Remodelling a nanobody's grip on a fungal GST-domain protein

The target is a GST N-terminal domain-containing protein from Mycosphaerellaceae, a family of fungi. The binder is a nanobody of 124 residues, numbered here sequentially along the chain.

Target sequence: MSGDFILYDLPSREPCRSWSGNALKARTVLNYKNIPFRTEWIPYVRLQETLAATGVEPNPQPNWSDYSIPTVRFPDGTVVMDSEKIIPKIEELYPSPSLHLDRTDIIDAVKAASGKVFYPLMSWFFPKVQSRILVEEDIAWFEEDRGRRFGMSMADLEKSKSEEDCFEAAKPGFEMMEKLLTDFKKDDGPFIMGKEMCFGDLLLVGTVRMMEMLGEDEKEKFLGKVKGLRELYDAGKKYALTEGSEE

Starting nanobody sequence: QVQLQESGGGLVQPGGSLRLSCAASGRLFKDGVTGWFRQAPGKGREFVASINVRGYYSDYTDSVKGRFTISRDNAKNTMYLQMNNLKPEDTATYYCARSTLWISHRSEEKYDHWGQGTQVTVSS

Predicted complex (target, then binder):
């Protein structure tokens, strides 16, 4: 039986809006393709129970987590987990407008730059996610999970490195990101290739949206590190919007 | 269960090169920072190098920087240490280690699984 797409996503505090970079990969693609969908909000604490109940197979071993966000239910009832599987399936079913997934050179460049940016920013980023974004019921879960991953509390993580030092350490990644916004440009448009959008642009949109969900000052600081990124975000941010939200 | 197995150690002359490998079995994909430590006779185990989950960041103790290169192949669950321009002071048992951490730590107590070690001897 045909039905709507369902995007399983992590909630934020009210007004509830998508904030997770991984989930935003699926959300931006659905919006870019103008595919109608609804969001099923699943707090971290109910993630395994809820996704297992859909009948989706757990992520194959070895894995980081048996059940993860994003997960998408397709109109035919098929449930697919992991953005690496979801995005190609959407592109296959809805080839236009194209994501240009064959441009692995661009996608790899975006992922490399983003990795070099995000790793030094984690001690700045994750404590703010906990204090500003997470719904109440997820705070204790997040404290335990991320505490294990960082070997310290979120409070200690925040103290471990100043914001200034985090952004200084991210400078090589910011430089890579700025360079890729120039190197692939074939005209004067705001996107990586110029006027024509690709999946790499949606990855960058999601990254900036994640910072925006922390706050306007955080978004502005991030945008200020990469020439051209503001123009890209202004042109593409509509694809990161949560359905029904006033923004 | 995660199990780690080092290989590639041996006897080499000063200025020579060796490539160490660390193969993991049962290891969760993208689970955490991995690294190399070494222990000379009569000394504690010291940090040599680490690499983050994605392979974009590596850290090195000062004495090996510019001579050693850590890398990882997540598809093969394998980590490598390329050791160039070896010196007698590099003589040690080399251990690979892994953690579930997302950030690098030089302290051995932050790593929760260890190989049995492979001997590197640099002698003329």
């Amino acid at each position: 039986m045909s039905g709507d797409f369902i995007l399983y996503d992590l909630p934020s505090r009210e007004p509830c809006r998508s904030w997770s970079g991984n989930a935003l990969k699926a959300r931006t693609v659905l919006n870019y393709k103008n595919i109608p969908f609804r969001t099923e909000w699943i707090p971290y604490v109910r993630l395994q129970e809820t996704l297992a109940a859909t009948g989706v197979e757990p992520n194959p071993q070895p894995n980081w987590s048996d059940y993860s966000i994003p997960t998408v239910r397709f109109p035919d009832g098929t449930v697919v987990m992991d953005s690496e599987k979801i995005i190609p399936k959407i592109e296959e079913l809805y080839p236009s407008p194209s994501l240009h997934l064959d441009r692995t050179d661009i996608i790899d460049a975006v992922k490399a730059a983003s990795g070099k940016v995000f790793y030094p920013l984690m001690s700045w980023f994750f404590p703010k996610v906990q204090s500003r974004i997470l719904v109440e019921e997820d705070i204790a879960w997040f404290e335990e999970d991320r505490g294990r991953r960082f070997g310290m509390s979120m409070a200690d993580l925040e103290k471990s490195k100043s914001e200034e030092d985090c952004f200084e350490a991210a400078k090589p990644g910011f430089e890579m990101m700025e360079k890729l916004l120039t190197d692939f440009k074939k005209d004067d448009g705001p996107f990586i290739m110029g006027k024509e959008m690709c999946f790499g642009d949606l990855l960058l949109v999601g990254t900036v949206r994640m910072m925006e969900m922390l706050g306007e000052d955080e978004k502005e600081k991030f945008l200020g590190k990469v020439k051209g990124l503001r123009e890209l975000y202004d042109a593409g941010k509509k694809y990161a919007l949560t359905e029904g939200s006033e923004e | 269960q995660v199990q780690l197995q080092e290989s590639g150690g041996g006897l080499v002359q000063p200025g020579g090169s060796l490539r160490l490998s660390c193969a993991a079995s049962g290891r969760l994909f993208k689970d955490g920072v991995t690294g190399w430590f070494r222990q000379a006779p009569g000394k504690g185990r010291e940090f040599v190098a680490s690499i983050n989950v994605r392979g974009y960041y590596s850290d090195y103790t000062d004495s090996v920087k510019g001579r050693f290169t850590i890398s990882r192949d997540n598809a093969k669950n394998t980590m490598y240490l390329q050791m160039n321009n070896l010196k007698p002071e590099d003589t040690a048992t080399y251990y690979c280690a892994r953690s579930t951490l997302w950030i690098s730590h030089r302290s051995e107590e932050k790593y929760d699984h260890w190989g049995q070690g492979t001997q590197v001897t640099v002698s003329s």

All structures and outcomes here come from a prediction model; nothing was measured in a lab.

The modelled site on the target combines a loop around P62 and W64, a helical stretch from A112 to M122, and a second helical stretch, R148 to F150, that runs into a loop at G151. It offers exposed aromatics (W64, Y119, F150) among positive charges (K116, R148, R149). The nanobody meets it with all three of its loops. In CDR1, L28 packs on P62. In CDR2, N52, Y56 and Y57 lie along the A112–P120 stretch. In CDR3, L101, W102 and I103 cover R149 and F150, with W102 also reaching W64 and M122. Each mutant below is compared with the reference, the best design so far.

1. The first mutant combines R54W in CDR2 with L101T and I103F in CDR3. In the reference, R54 has no steady contact with the target, L101 packs on R149 and F150, and I103 packs on F150. Would these three mutations likely compromise the nanobody's hold? Yes, likely compromising it, so the reference stays as it was. Yet W54 now packs on W64 and M122, T101 keeps both of its neighbours, and F103 touches Y119, F150 and L157. The contacts don't explain the loss, and the mutations can't be judged separately.

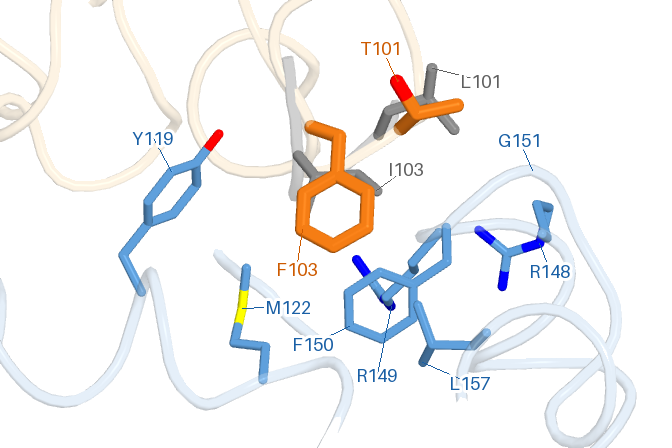
Close-up of I103F and L101T near the target's Y119, M122, R148, R149, F150, G151 and L157, with old side chains in gray, new ones in orange and target residues in blue. Each close-up shows one of several predicted models, with close polar atoms joined by dashes; only those that persist from model to model count as bonds in the text.

2. W102 is the most connected residue in CDR3, packing on W64, M122, F126, R146, R149 and F150 while its backbone hydrogen-bonds with that of R149. Does the W102F mutant retain, exceed or fall short of the reference's predicted binding? It falls short, and W102 stays. F102 keeps most of the packing and the backbone pairing, and its backbone gains a hydrogen bond to Y119, but the contact with R146 is gone. Perhaps the smaller ring gives up surface without offering any new chemistry in return.

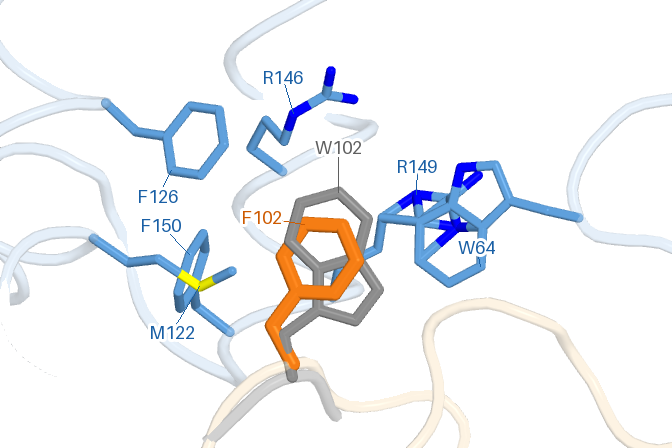
Close-up of W102F beside the target's W64, M122, F126, R146, R149 and F150.

3. K30, in CDR1, only grazes W64. Is K30E, a full reversal of charge, likely to make the binder stickier toward the target? No, likely about the same, and the reference is kept. E30 grazes W64 just as lightly, so the new charge probably has little to act on.

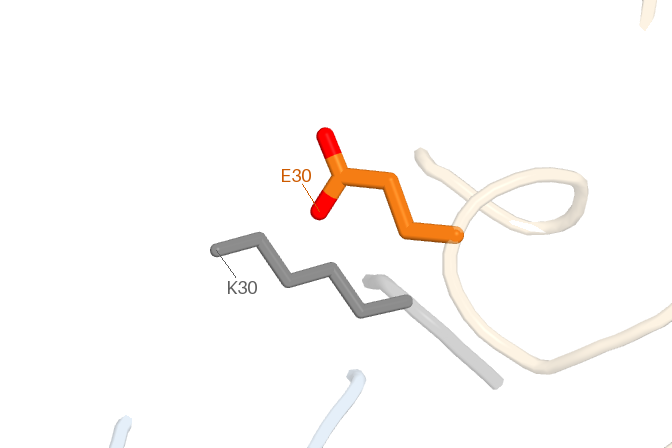
Close-up of K30E, with no target residue close enough to be drawn.

4. Back at W102, with its broad packing and its backbone pairing to R149, the next mutation keeps an aromatic ring but adds a hydroxyl. Would W102Y likely compromise the hold? Yes, the prediction is a weaker one, and W102 remains in the reference. The model doesn't place Y102 with confidence, so there are no contacts from which to draw a reason.

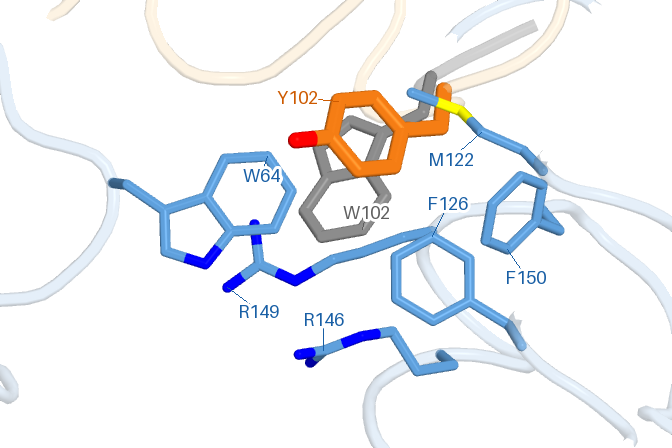
Close-up of W102Y beside the target's W64, M122, F126, R146, R149 and F150.

5. This mutant carries Y56F, Y57A and L101V. Y56 packs on A112 and G115; Y57 packs on Y119 and P120 while its side chain hydrogen-bonds to the backbone of K116; L101 packs on R149 and F150. Does the trio retain, exceed or fall short of the reference's predicted binding? It roughly retains it, and the reference doesn't change. F56 packs on G115 and K116, A57 keeps only Y119, and V101 holds both of its contacts. Elsewhere, F29 gains N63 and W64, and the backbone of W102 gains a hydrogen bond to Y119. These gains may offset what Y57 gave up.

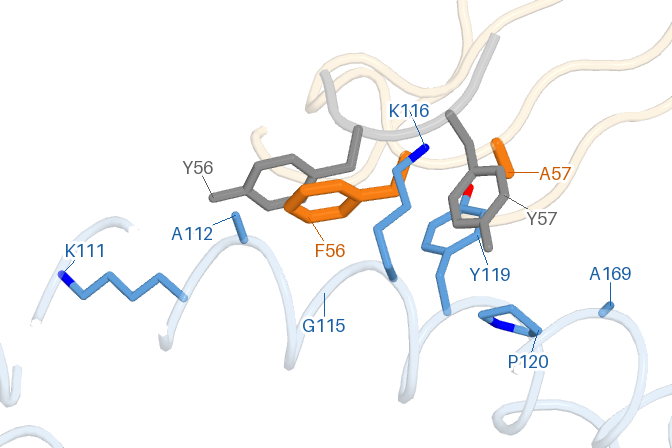
Close-up of Y56F and Y57A near the target's K111, A112, G115, K116, Y119, P120 and A169.

6. Now Y57 changes alone, losing its ring for a long, positively charged chain. Given its packing on Y119 and P120 and its hydrogen bond to the backbone of K116, is Y57K likely to make the binder stickier? No, likely much less sticky, and Y57 stays. No reliable position is predicted for K57. A plausible reason is repulsion, since the new positive charge would sit near the target's own K116.

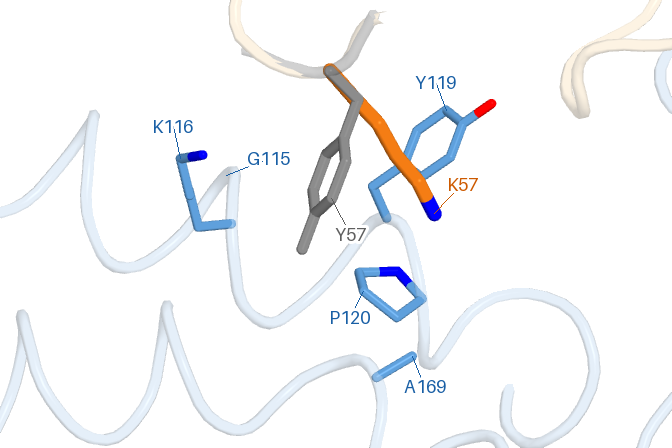
Close-up of Y57K, laid onto the earlier design's pose, near the target's G115, K116, Y119, P120 and A169.

7. T34 sits in CDR1 but has no steady contact with the target. Would T34L likely compromise the hold? Unlikely; the predicted hold stays about the same, and the reference stands. L34 makes no steady contact either, and the one change nearby is that W102 no longer packs on M122. A position this detached probably has little direct say in binding.

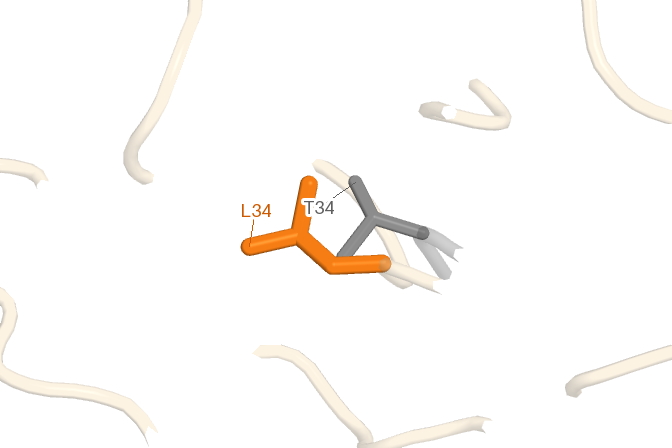
Close-up of T34L, with no target residue close enough to be drawn.

8. K110, late in CDR3, lightly brushes G151. Does the K110N mutant retain, exceed or fall short of the reference's predicted binding? It about retains it, so K110 is kept. N110 makes no steady contact. Around it, R27 picks up P60, Y56 picks up K111 and T100 picks up W64, while L101 loses F150. There was little contact to lose here, which probably explains the small effect.

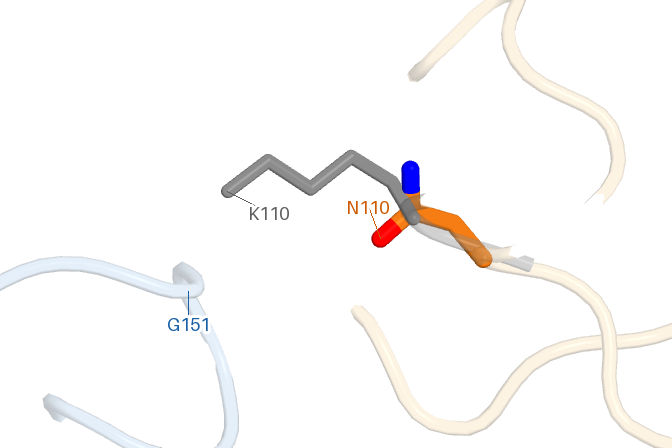
Close-up of K110N beside the target's G151.

9. Y57 comes up once more, still packing on Y119 and P120 and bonded to the backbone of K116. Is Y57Q, which swaps the ring for a neutral polar chain, likely to make the binder stickier? Yes, likely stickier, and Q57 joins the reference. Q57 itself barely meets Y119 and P120. The gains are in CDR1, where F29 packs on N63 and W64 and D31 hydrogen-bonds to Y119, although L101 loses F150 and W102 loses W64. The benefit may therefore be indirect, and the contacts explain it only in part.

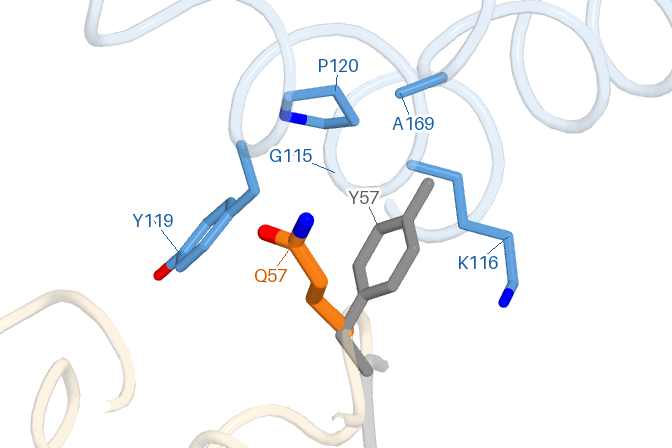
Close-up of Y57Q near the target's G115, K116, Y119, P120 and A169.

10. I103 packs on F150 in the new reference. Would I103N likely compromise the hold? Yes, by a wide margin in the prediction, so I103 stays. N103 has no dependable placement in the model. The likely problem is polarity: asparagine is a poor replacement for a greasy side chain against an aromatic ring.

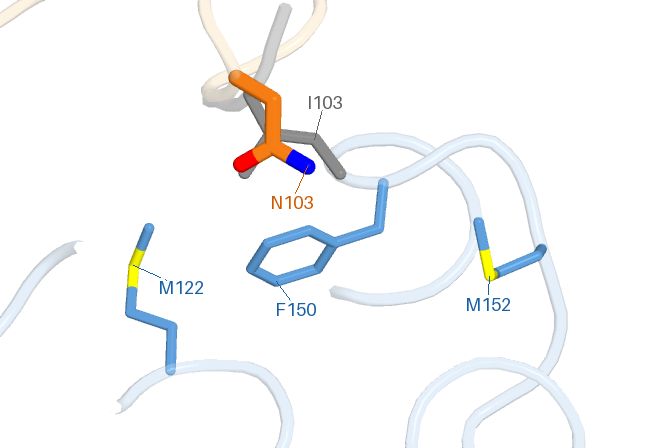
Close-up of I103N near the target's M122, F150 and M152.

11. W102 now packs on M122, F126, R146, R149 and F150, and still pairs with the backbone of R149. Does the W102E mutant, trading a large ring for a negative charge, retain, exceed or fall short of the reference's predicted binding? It exceeds it, and E102 joins Q57 in the reference. E102 gives up M122, F126 and R146, but it packs on W64, R149 and F150, keeps the backbone pairing and forms a salt bridge with R149. I103 also gains L157. An acid facing an arginine is a sensible charge match, and neither F102 nor Y102 could offer one.

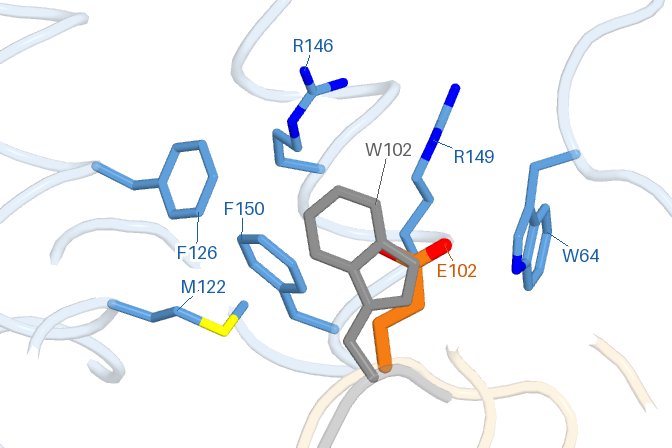
Close-up of W102E beside the target's W64, M122, F126, R146, R149 and F150.

12. D31, in CDR1, hydrogen-bonds to Y119. Is D31Y likely to make the binder stickier? No, likely less sticky, and D31 is retained. Y31 packs on W64 instead, while R54 loses a hydrogen bond to Y119 and I103 loses L157. In this setting, one new aromatic contact probably doesn't repay the lost polar ones.

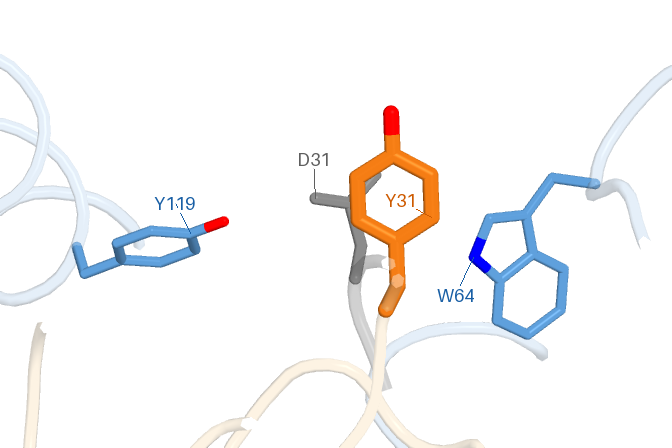
Close-up of D31Y near the target's W64 and Y119.

13. This mutant joins F29Y, Y56F and H105W. F29 packs on P62, N63 and W64; Y56 packs on A112, G115, K116 and Y119; H105 packs on G151 and its side chain hydrogen-bonds to the backbone of F150. Would the three together likely compromise the hold? Yes, severely, according to the prediction, and none is carried forward. Y29 keeps all its neighbours, F56 loses only A112, and W105 keeps its hydrogen bond but packs on M152 instead of G151. Further off, the T100 backbone loses a hydrogen bond to W64, E102 loses its packing on W64, and I103 loses L157. Those losses may contribute, but the contacts can't say which mutation is to blame.

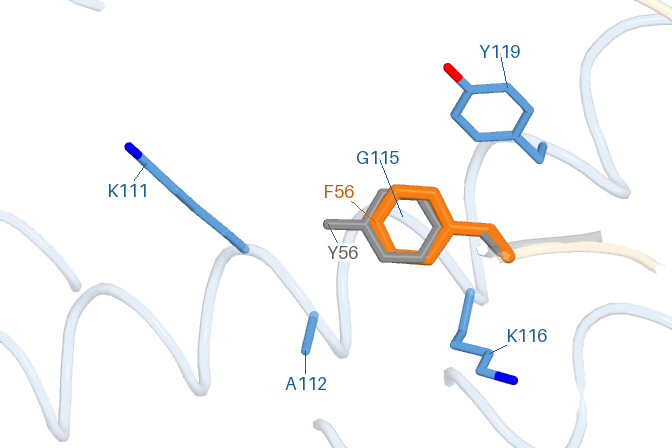
Close-up of Y56F near the target's K111, A112, G115, K116 and Y119.

14. Here F29A, N52S and I103S arrive together. F29 packs on P62, N63 and W64, N52 just skims Y119, and I103 packs on M122, F150 and L157. Does this mutant retain, exceed or fall short of the reference's predicted binding? It falls far short, and the reference is unchanged. None of the three new residues is placed with confidence. Losing two greasy side chains at once is the likeliest reason, though their shares can't be separated.

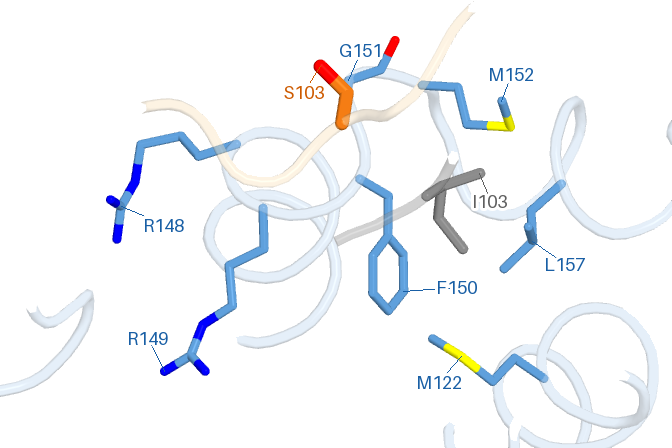
Close-up of I103S, laid onto the earlier design's pose, near the target's M122, R148, R149, F150, G151, M152 and L157.

15. The last mutant pairs D31Y with N52D and Y56F. D31 hydrogen-bonds to Y119, N52 scarcely meets that same tyrosine, and Y56 packs on A112, G115, K116 and Y119. Is the combination likely to make the binder stickier? Yes, likely stickier, and all three mutations enter the reference. Y31 packs on W64, D52 now packs on Y119, F56 keeps everything but A112, and the E102 backbone gains a hydrogen bond to Y119. In exchange, R27 loses P62 and R54 loses its contacts with Y119. Since D31Y alone fell short against this same reference, N52D, Y56F or the two together probably make the difference.

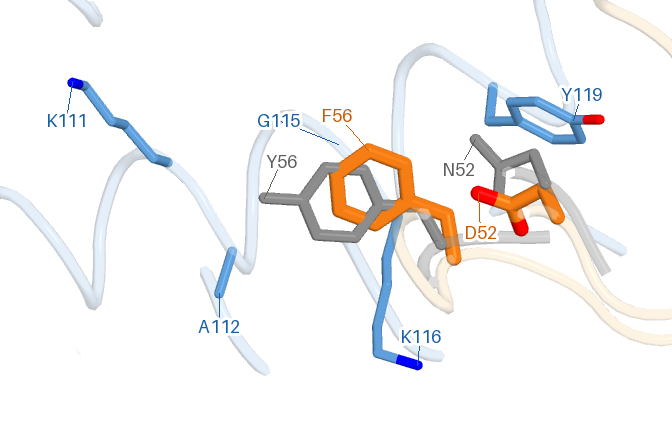
Close-up of Y56F and N52D near the target's K111, A112, G115, K116 and Y119.

The overall best is this last mutant, predicted to bind far better than the starting nanobody. It carries D31Y, N52D, Y56F, Y57Q and W102E, and its modelled interface is moderately confident.

Final nanobody sequence: QVQLQESGGGLVQPGGSLRLSCAASGRLFKYGVTGWFRQAPGKGREFVASIDVRGFQSDYTDSVKGRFTISRDNAKNTMYLQMNNLKPEDTATYYCARSTLEISHRSEEKYDHWGQGTQVTVSS

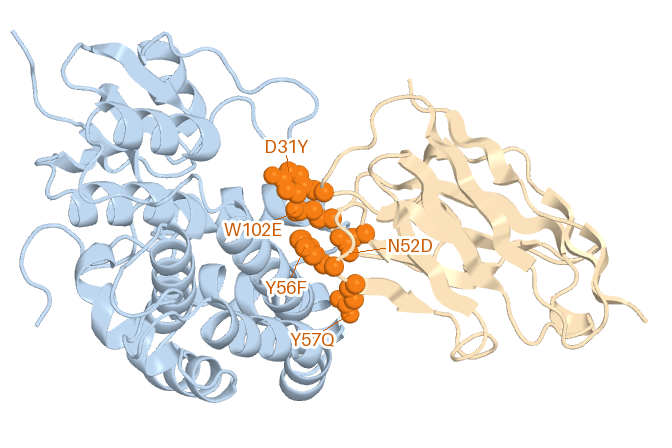
The whole final complex, with the target in pale blue, the binder in pale orange and the side chains that differ from the start as orange spheres.

What does this target want from a binder? The predictions favor a greasy residue at 103, against F150: asparagine there is heavily penalized, and serine appears in another steep loss, though with company. Phenylalanine at 103 was tried only within a losing trio, so it remains unresolved. At 102, beside R149, they favor glutamate over tryptophan, while phenylalanine and tyrosine fell short of tryptophan. Charge is the likely reason, though the final model keeps the backbone pairing with R149 and doesn't list the salt bridge.

Position 57, near K116, Y119 and P120, favors a neutral polar glutamine and should not be lysine. At 29, an aromatic ring suits the P62–W64 loop, and alanine is a risk, though it was tested only in a group. Position 56 seems to accept tyrosine or phenylalanine against G115 and K116. Aspartate at 52 and tyrosine at 31 are favored only as part of the final combination; tyrosine at 31 did worse alone. Positions 30, 34 and 110 had little effect when changed, so the predictions favor spending effort elsewhere.